Researcher: The target is an Immunity protein 35 domain-containing protein from Actinomadura, possibly one domain of it. Immunity proteins typically protect bacteria from toxins. The binder is an 87-residue minibinder. These are the two starting sequences.
Target: MNQERPEGLAAALLEAAAAAGIDLDVRRPAETDPTVLTSASVESDRGTFIVISGADPGLFSFWVVSRGVRVLSGVGGDLSAIAQVIDEWRSGTALREIGARWTFVNADINADERERGDLVALQWRELREDPDNDERIMPLLEAAHADPRLRALYPVVSHYRLLFSRRAAPPYEFLGLKAYRGRDGAHVVAGQDDVPLKETPSAEEAISFLASRIEESRSP
Starting binder, our first template: SLWDDLFPEFDQHFVNFLEWARDYLFERSKEDLDDDEIDEIEDEIRALAEDFLDENDYTPREVREFRFVLEILLAVFRNVVLARREQ

Computed backbone of the complex, before any changes:
Amino acid sequence: MNQERPEGLAAALLEAAAAAGIDLDVRRPAETDPTVLTSASVESDRGTFIVISGADPGLFSFWVVSRGVRVLSGVGGDLSAIAQVIDEWRSGTALREIGARWTFVNADINADERERGDLVALQWRELREDPDNDERIMPLLEAAHADPRLRALYPVVSHYRLLFSRRAAPPYEFLGLKAYRGRDGAHVVAGQDDVPLKETPSAEEAISFLASRIEESRSP
Amino acid sequence: SLWDDLFPEFDQHFVNFLEWARDYLFERSKEDLDDDEIDEIEDEIRALAEDFLDENDYTPREVREFRFVLEILLAVFRNVVLARREQ
């Protein structure tokens, strides 16, 4: 089944689908695209299902993008099985149900909420519940979540810095202010290029300052 | 494009490294590479990525996302090279 094909992965996926009785509209990249033979995609009202030739011979990596974010992924060696996953996906099957049915499909517990739910609320919950967080970020996350001005924004933790975007999916709209805990234990609010604007021992005070600066930047 | 959908919103240093790696791998994919040379390029990129991660204080969540994207870039590189050898 996974023999080398002169027409590439898109043709191979289409053929595997047809052999399984599935009529997929498989898109092939443009002839000038370096991945013309090694990638394929299928569009639906749920987003885009992307398949590529994997690092190991005979394996294929795939993922699904919905609303600009990845909601499903996996690695499988059987294009016929992948075609069936695509068919279930485009037919409206819940992402977690697909992941439960197919062992090579990864659908985290929040996959369906990521596809259709409130991305701001989900992001806050995921950041605050991340077991890898420690004292460098948790006091700032908790203080920010308690502030209704900041809770309404999409939070991002990057480089142990807390940032905020007005948009919950690409293209993100970051506000240019960040909060973090310095190595001396003080909490810092900084602008672009990490120029400090406020330094305080209190995470709550740092967050209050940040929220006030965001309110001041809004047009009255 | 494929790359726009892979890159979560990272800080600029993450984006710069991954875009550099993508561009570097694309240029190297034009060479007539054998399997050992492919492995060497991939090992070089992985080593540079580990140095980059060691120099910067990223969260475990960020490291996992970075490595996911990096391995996709490497898989694409390998398969572009292999597909050209079949043409």
Which part of the target does the binder cover?

Modeller: Mostly a strand surface with apolar residues I50, I52, W63 and V65, and the basic R70 among them. Around it lie loops with P34, L37, G54 and A55, and a more polar edge with E126, D132, R136, S158, H159 and Y160. The binder's helix 4 crosses much of this, helix 1 adds contacts near W63 and V65, and the loop around D57 reaches the polar edge. Every structure and every outcome we discuss is computed; none is measured.

Researcher: Characterise the effect of E62→F/V80→Y/Q87→Y on binding to the target.

Modeller: All three sit towards the binder's C-terminal end. E62, in helix 4, touches target S158 and hydrogen-bonds to it and to the backbone of H159. V80, further along that helix, rests on P34 and T35, and Q87 lies on L37. Predicted binding suffers badly, so the template stays. F62 now lies against V157 and S158, Y80 keeps only P34, and Y87 just grazes R5 and L37. Perhaps the larger Y80 fits less well than valine, but three changes arrive together and none can be singled out.

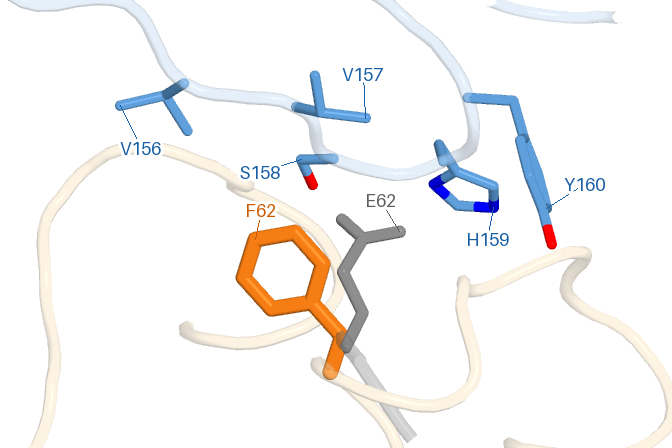
Binder change E62→F near target V157, S158 and H159, with the old side chain gray, the new one orange and the target blue. Here and below, any dashes link polar atoms that lie close in one sampled model; the discussion ignores those that don't recur across predictions.

Researcher: How does the L2→F/A75→I variant fare against the template?

Modeller: L2, in helix 1, sits on target W63, and A75, in helix 4, sits on A55. The variant is predicted to fare far better, and it becomes the template. F2 reaches I50 as well as W63, while I75 covers both G54 and A55. The likely reason is size: both new side chains are larger and still apolar, so they can cover more of an apolar surface. The pair shares the credit.

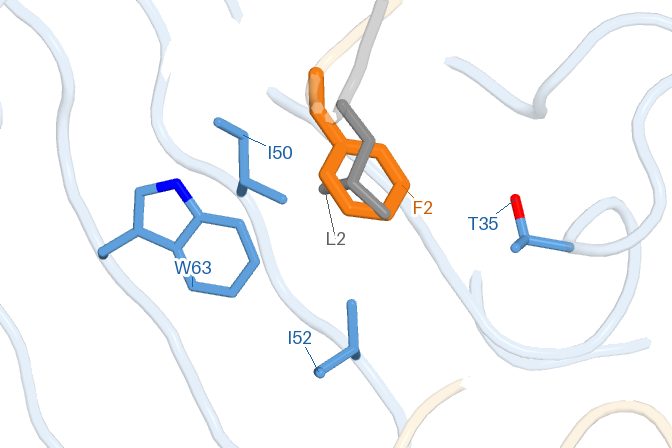
Binder change L2→F beside target I50 and W63.

Researcher: How does F68→Y/Q87→E change affinity for the target?

Modeller: F68, in helix 4, lies on target R70, and Q87 is on L37 at the chain's end. The variant probably lowers affinity, so the template is kept. Y68 makes only light contact with W63, R70 and S73, and E87 loses its hold on the target. In helix 1, L6 also comes away from W63. A charged E87 may suit the apolar L37 less well than glutamine does, though the two changes aren't separated.

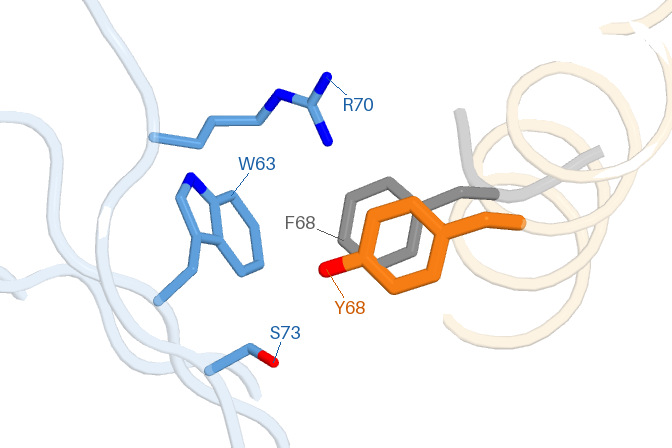
Binder change F68→Y near target W63, R70 and S73.

Researcher: What does D11→L/I75→M do to binding?

Modeller: D11, in a loop, hydrogen-bonds to target H159. I75 covers G54 and A55. Binding is predicted to suffer badly, and the template is unchanged. L11 has no lasting contact, whereas M75 touches more than isoleucine did, adding I52 and S61. The hydrogen bond to H159 is gone, but the contacts don't explain so large a drop.

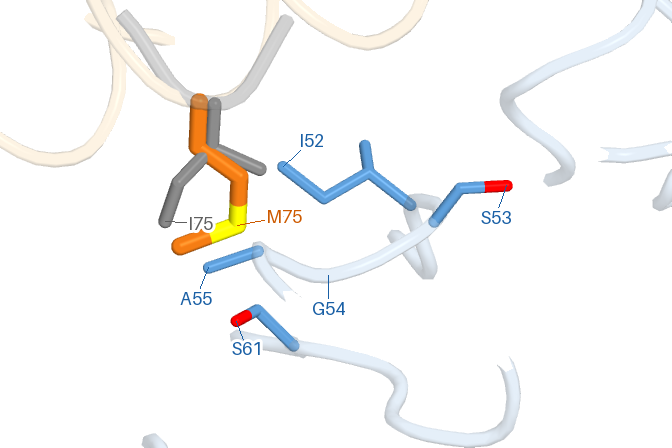
Binder change I75→M around target I52, G54, A55 and S61.

Researcher: And F14→Q/E65→Q/F68→W, compared with the template?

Modeller: F14, in helix 2, has no target contact. E65, in helix 4, forms a salt bridge with target R70, and F68 lies on that same arginine. This variant is predicted to fare better, so all three changes carry forward. W68 now spans W63 and R70, while Q14 and Q65 touch nothing on the target. Tryptophan's larger aromatic surface may more than repay the lost salt bridge, but the variant doesn't isolate it.

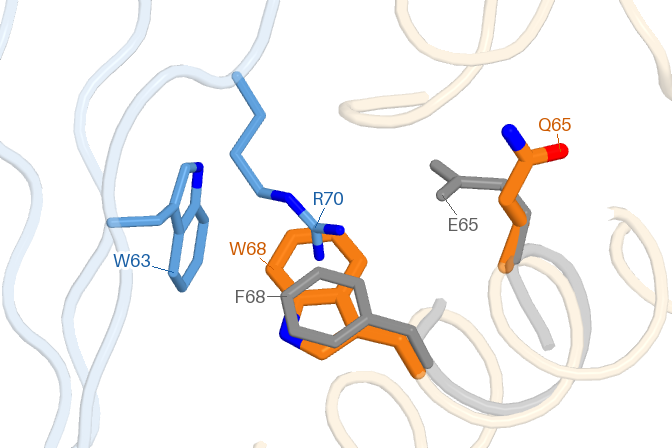
Binder changes F68→W and E65→Q at target W63 and R70.

Researcher: How does F26→W/R78→S change affinity?

Modeller: F26, in helix 2, rests on target P34, and R78, in helix 4, lies along A55. Affinity is probably about unchanged, and the template stays. W26 keeps the contact with P34, and S78 only brushes A55. One aromatic ring replaces another at position 26, which may be why little changes there.

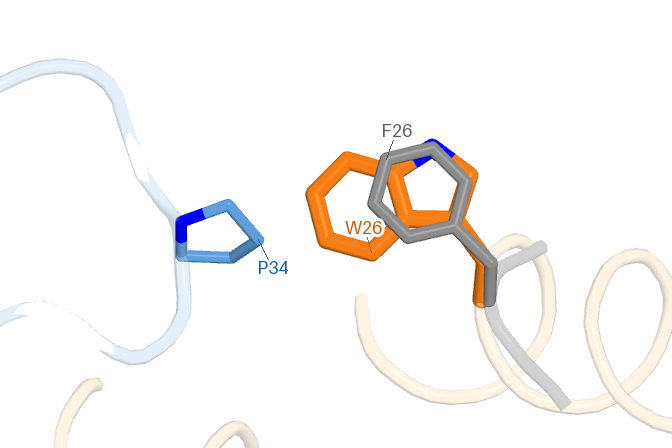
Binder change F26→W against target P34.

Researcher: Characterise the effect of D57→Y/T59→I on binding.

Modeller: Both are in the loop before helix 4. D57 forms a salt bridge with target R136, and T59 sits on Y160. Predicted binding suffers, and the template is retained. Y57 lightly touches H159 and Y160, while I59 stays on Y160 and adds D132. The likely cost is the negative charge that faced R136, which tyrosine can't replace, although T59→I comes with it.

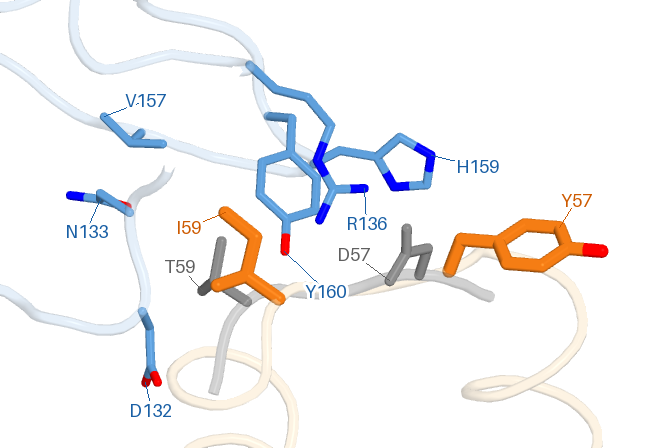
Binder changes T59→I and D57→Y near target D132, R136, H159 and Y160.

Researcher: How does E62→L/I75→T fare against the template?

Modeller: E62 touches target S158 and hydrogen-bonds to the backbone of H159. I75 now covers I52, G54 and A55. The variant is predicted to fare about equally, so the template doesn't change. L62 has only a faint contact with H159, and T75 keeps I52 and G54. Threonine is close to isoleucine in size, which may be why it is tolerated. This result also suggests that E62's hydrogen bond isn't essential.

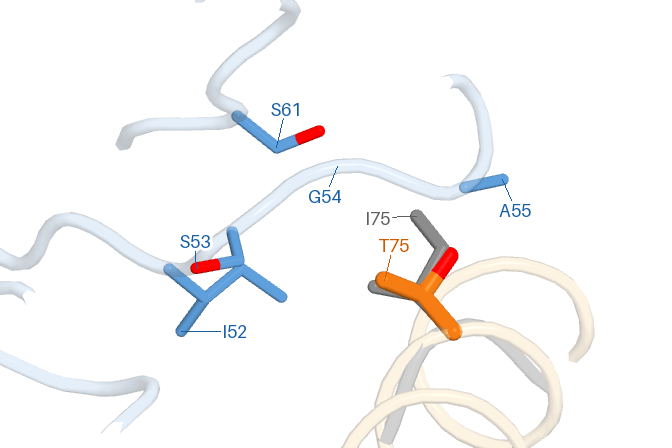
Binder change I75→T near target I52, G54 and A55.

Researcher: How does W68→Y/V76→L change affinity?

Modeller: W68 spans target W63 and R70. V76, also in helix 4, only grazes T35. Affinity probably stays about the same, and the template with it. Y68 keeps R70 but loses W63, while L76 settles on T35 and I52, and L6 moves onto W63. The larger apolar leucine may offset what the smaller ring gives up.

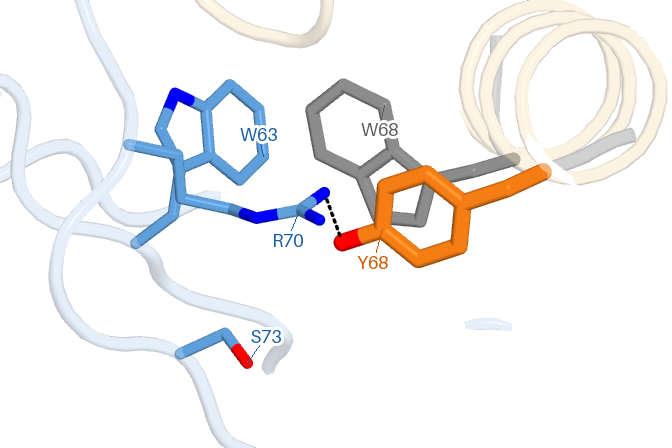
Binder change W68→Y near target W63 and R70.

Researcher: What is the effect of F2→Y/E9→Q/D11→G on binding?

Modeller: In this template F2 makes light contact with target W63. E9, in the loop after helix 1, bonds through its backbone to S158, and D11 hydrogen-bonds to H159. Predicted binding is essentially unaltered, so the template remains. Y2 touches T35, I50 and W63, and Q9 hydrogen-bonds to Y154 and Y172. G11, with no side chain to offer, merely brushes S158. Gains at positions 2 and 9 may balance the loss at 11.

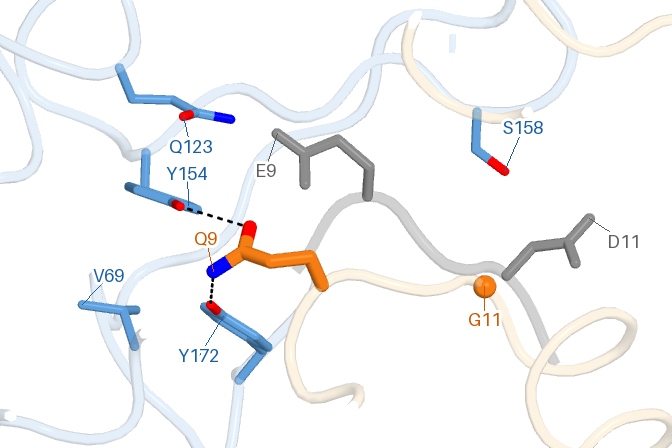
Binder changes E9→Q and D11→G near target Y154, S158 and Y172, with the old binder laid onto the new pose.

Researcher: And the E9→K/E62→K/R78→Q variant, against the template?

Modeller: E9 has its backbone bond to target S158, E62 touches S158 and bonds to the backbone of H159, and R78 lies on A55. The variant is predicted to fare worse, and the template holds. K9 shifts to V69, K62 only skims V156 and V157, and Q78 hydrogen-bonds to the backbone of A55. Since E62→L costs little in its own pairing, the loss of glutamate's contacts alone is a weak explanation. Two reversals from negative to positive charge are a likelier one, but they aren't tested apart.

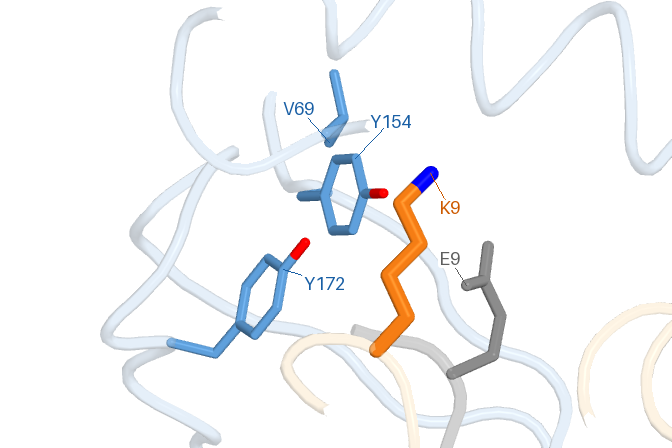
Binder change E9→K near target V69, Y154 and Y172, with the old binder laid onto the new pose.

Researcher: How does P8→V/I45→M/N79→G change affinity?

Modeller: P8, in helix 1, touches target V156, Y172 and F174. I45, in helix 3, touches nothing on the target. N79, in helix 4, sits on T38 and S53 and hydrogen-bonds to the backbone of S53. The variant probably raises affinity, and its three changes join the template. V8 moves to P170, M45 still has no contact, and G79 only lightly meets T38, S53 and G54. The changed positions lose contacts overall, so they don't explain the gain. F2 does now reach I50 and I52, which may help.

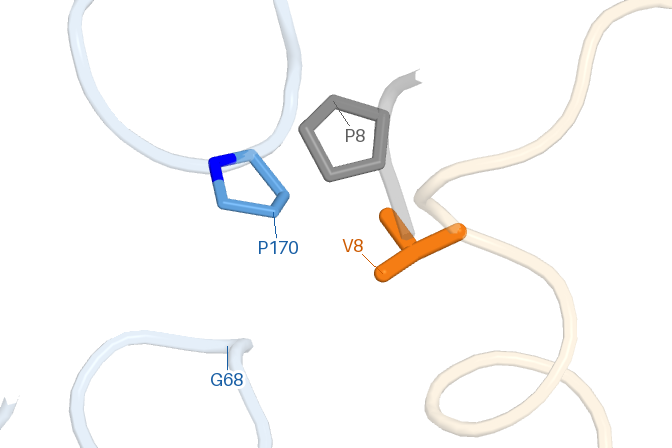
Binder change P8→V near target G68 and P170, with the old binder laid onto the new pose.

Researcher: Characterise the effect of D5→L/N56→S/V80→N on binding.

Modeller: D5, in helix 1, sits on target V65. N56, at the end of helix 3, touches H159 and bonds to it through its backbone. V80 rests on T35. Predicted binding suffers badly, and the template stands. L5 keeps V65, S56 barely meets H159, and N80 hydrogen-bonds to T38 and the backbone of P34. Those new bonds evidently don't rescue the variant. Swapping apolar valine for a polar residue may hurt, but the three changes can't be told apart.

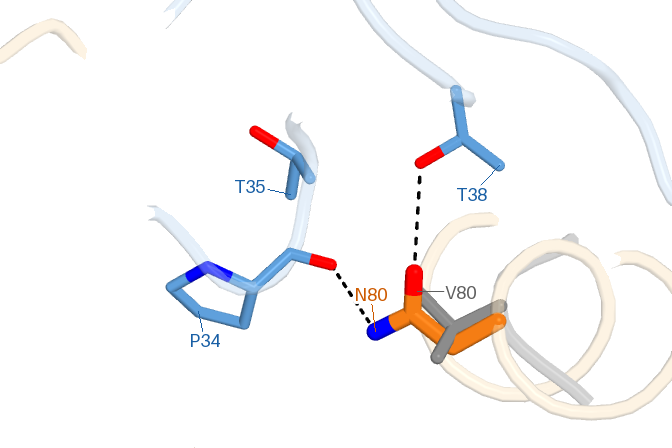
Binder change V80→N near target P34, T35 and T38.

Researcher: How does D57→F/G79→W fare against the template?

Modeller: D57 pairs with target R136 and touches Y160, while G79 makes only slight contact with T38, S53 and G54. The variant is predicted to fare far worse, so neither change is kept. F57 grazes H159 and Y160. W79 covers T38, S53 and the target's P57, and hydrogen-bonds to the backbone of G54. Nearby, I75 loses I52 and V80 loses T35. The likely reasons are the missing charge opposite R136 and a bulky tryptophan disturbing its neighbours, in unknown proportion.

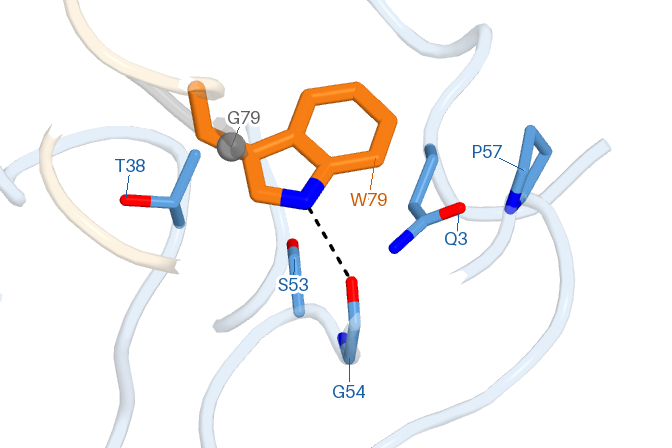
Binder change G79→W near target T38, S53, G54 and P57.

Researcher: How does D5→S/W68→R/V76→D change affinity?

Modeller: D5 sits on target V65, W68 spans W63 and R70, and V76 now rests on I52. The variant probably lowers affinity by a large margin, and the template is kept. S5 stays on V65 and hydrogen-bonds to W63, but R68 just brushes R70, and D76 has only weak contacts around I52. I72 also loses I52. Arginine beside R70 sets like charges together, and aspartate is a poor match for an apolar patch; either could contribute.

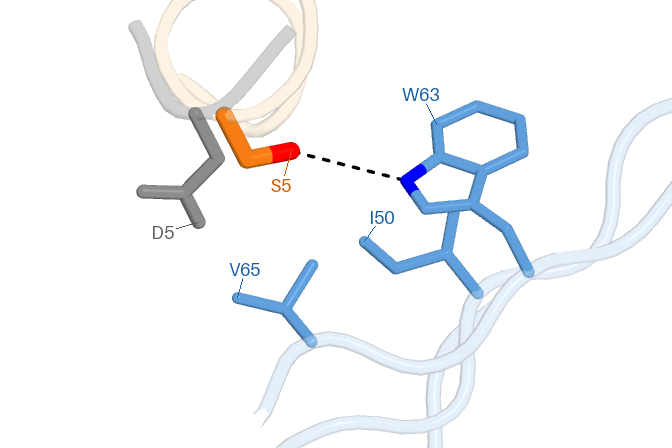
Binder change D5→S near target W63 and V65.

Researcher: Which design is the overall best, and how does it differ from the start?

Modeller: It is the template formed by P8→V/I45→M/N79→G, which also carries L2→F/A75→I and F14→Q/E65→Q/F68→W. It is predicted to bind far better than the starting design.
Final binder: SFWDDLFVEFDQHQVNFLEWARDYLFERSKEDLDDDEIDEIEDEMRALAEDFLDENDYTPREVRQFRWVLEILLIVFRGVVLARREQ

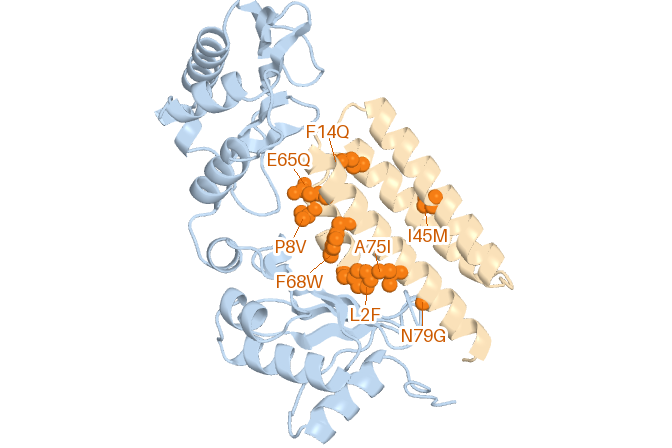
The whole final complex, with the target pale blue, the binder pale orange and the side chains that differ from the start as orange spheres.

Researcher: So what does this target want from a binder?

Modeller: The predictions favor an apolar and aromatic core with charges kept to the edge. Position 2 suits an aromatic ring near I50, I52 and W63: phenylalanine arrives with a large gain, and tyrosine does about as well in its set. Position 75 suits a mid-sized apolar side chain by G54 and A55. Isoleucine is kept, threonine is tolerated, and methionine appears only in a pair that does far worse.

At 68, a broad aromatic such as tryptophan over W63 and R70 looks best. Tyrosine can hold level when V76→L accompanies it, while arginine features in a heavy loss. Valine is the safest choice at 80, since both tyrosine and asparagine come with large losses, though always in company. Position 79 seems to prefer something small to tryptophan.

At the polar edge, keep an aspartate at 57 to face R136; both aromatic replacements accompany losses. Positions 9, 11 and 62 are more forgiving, but lysine at 9 and 62 together is best avoided. Most changes were tried in groups, so these are leanings rather than rules, and only experiments can show whether the binder binds.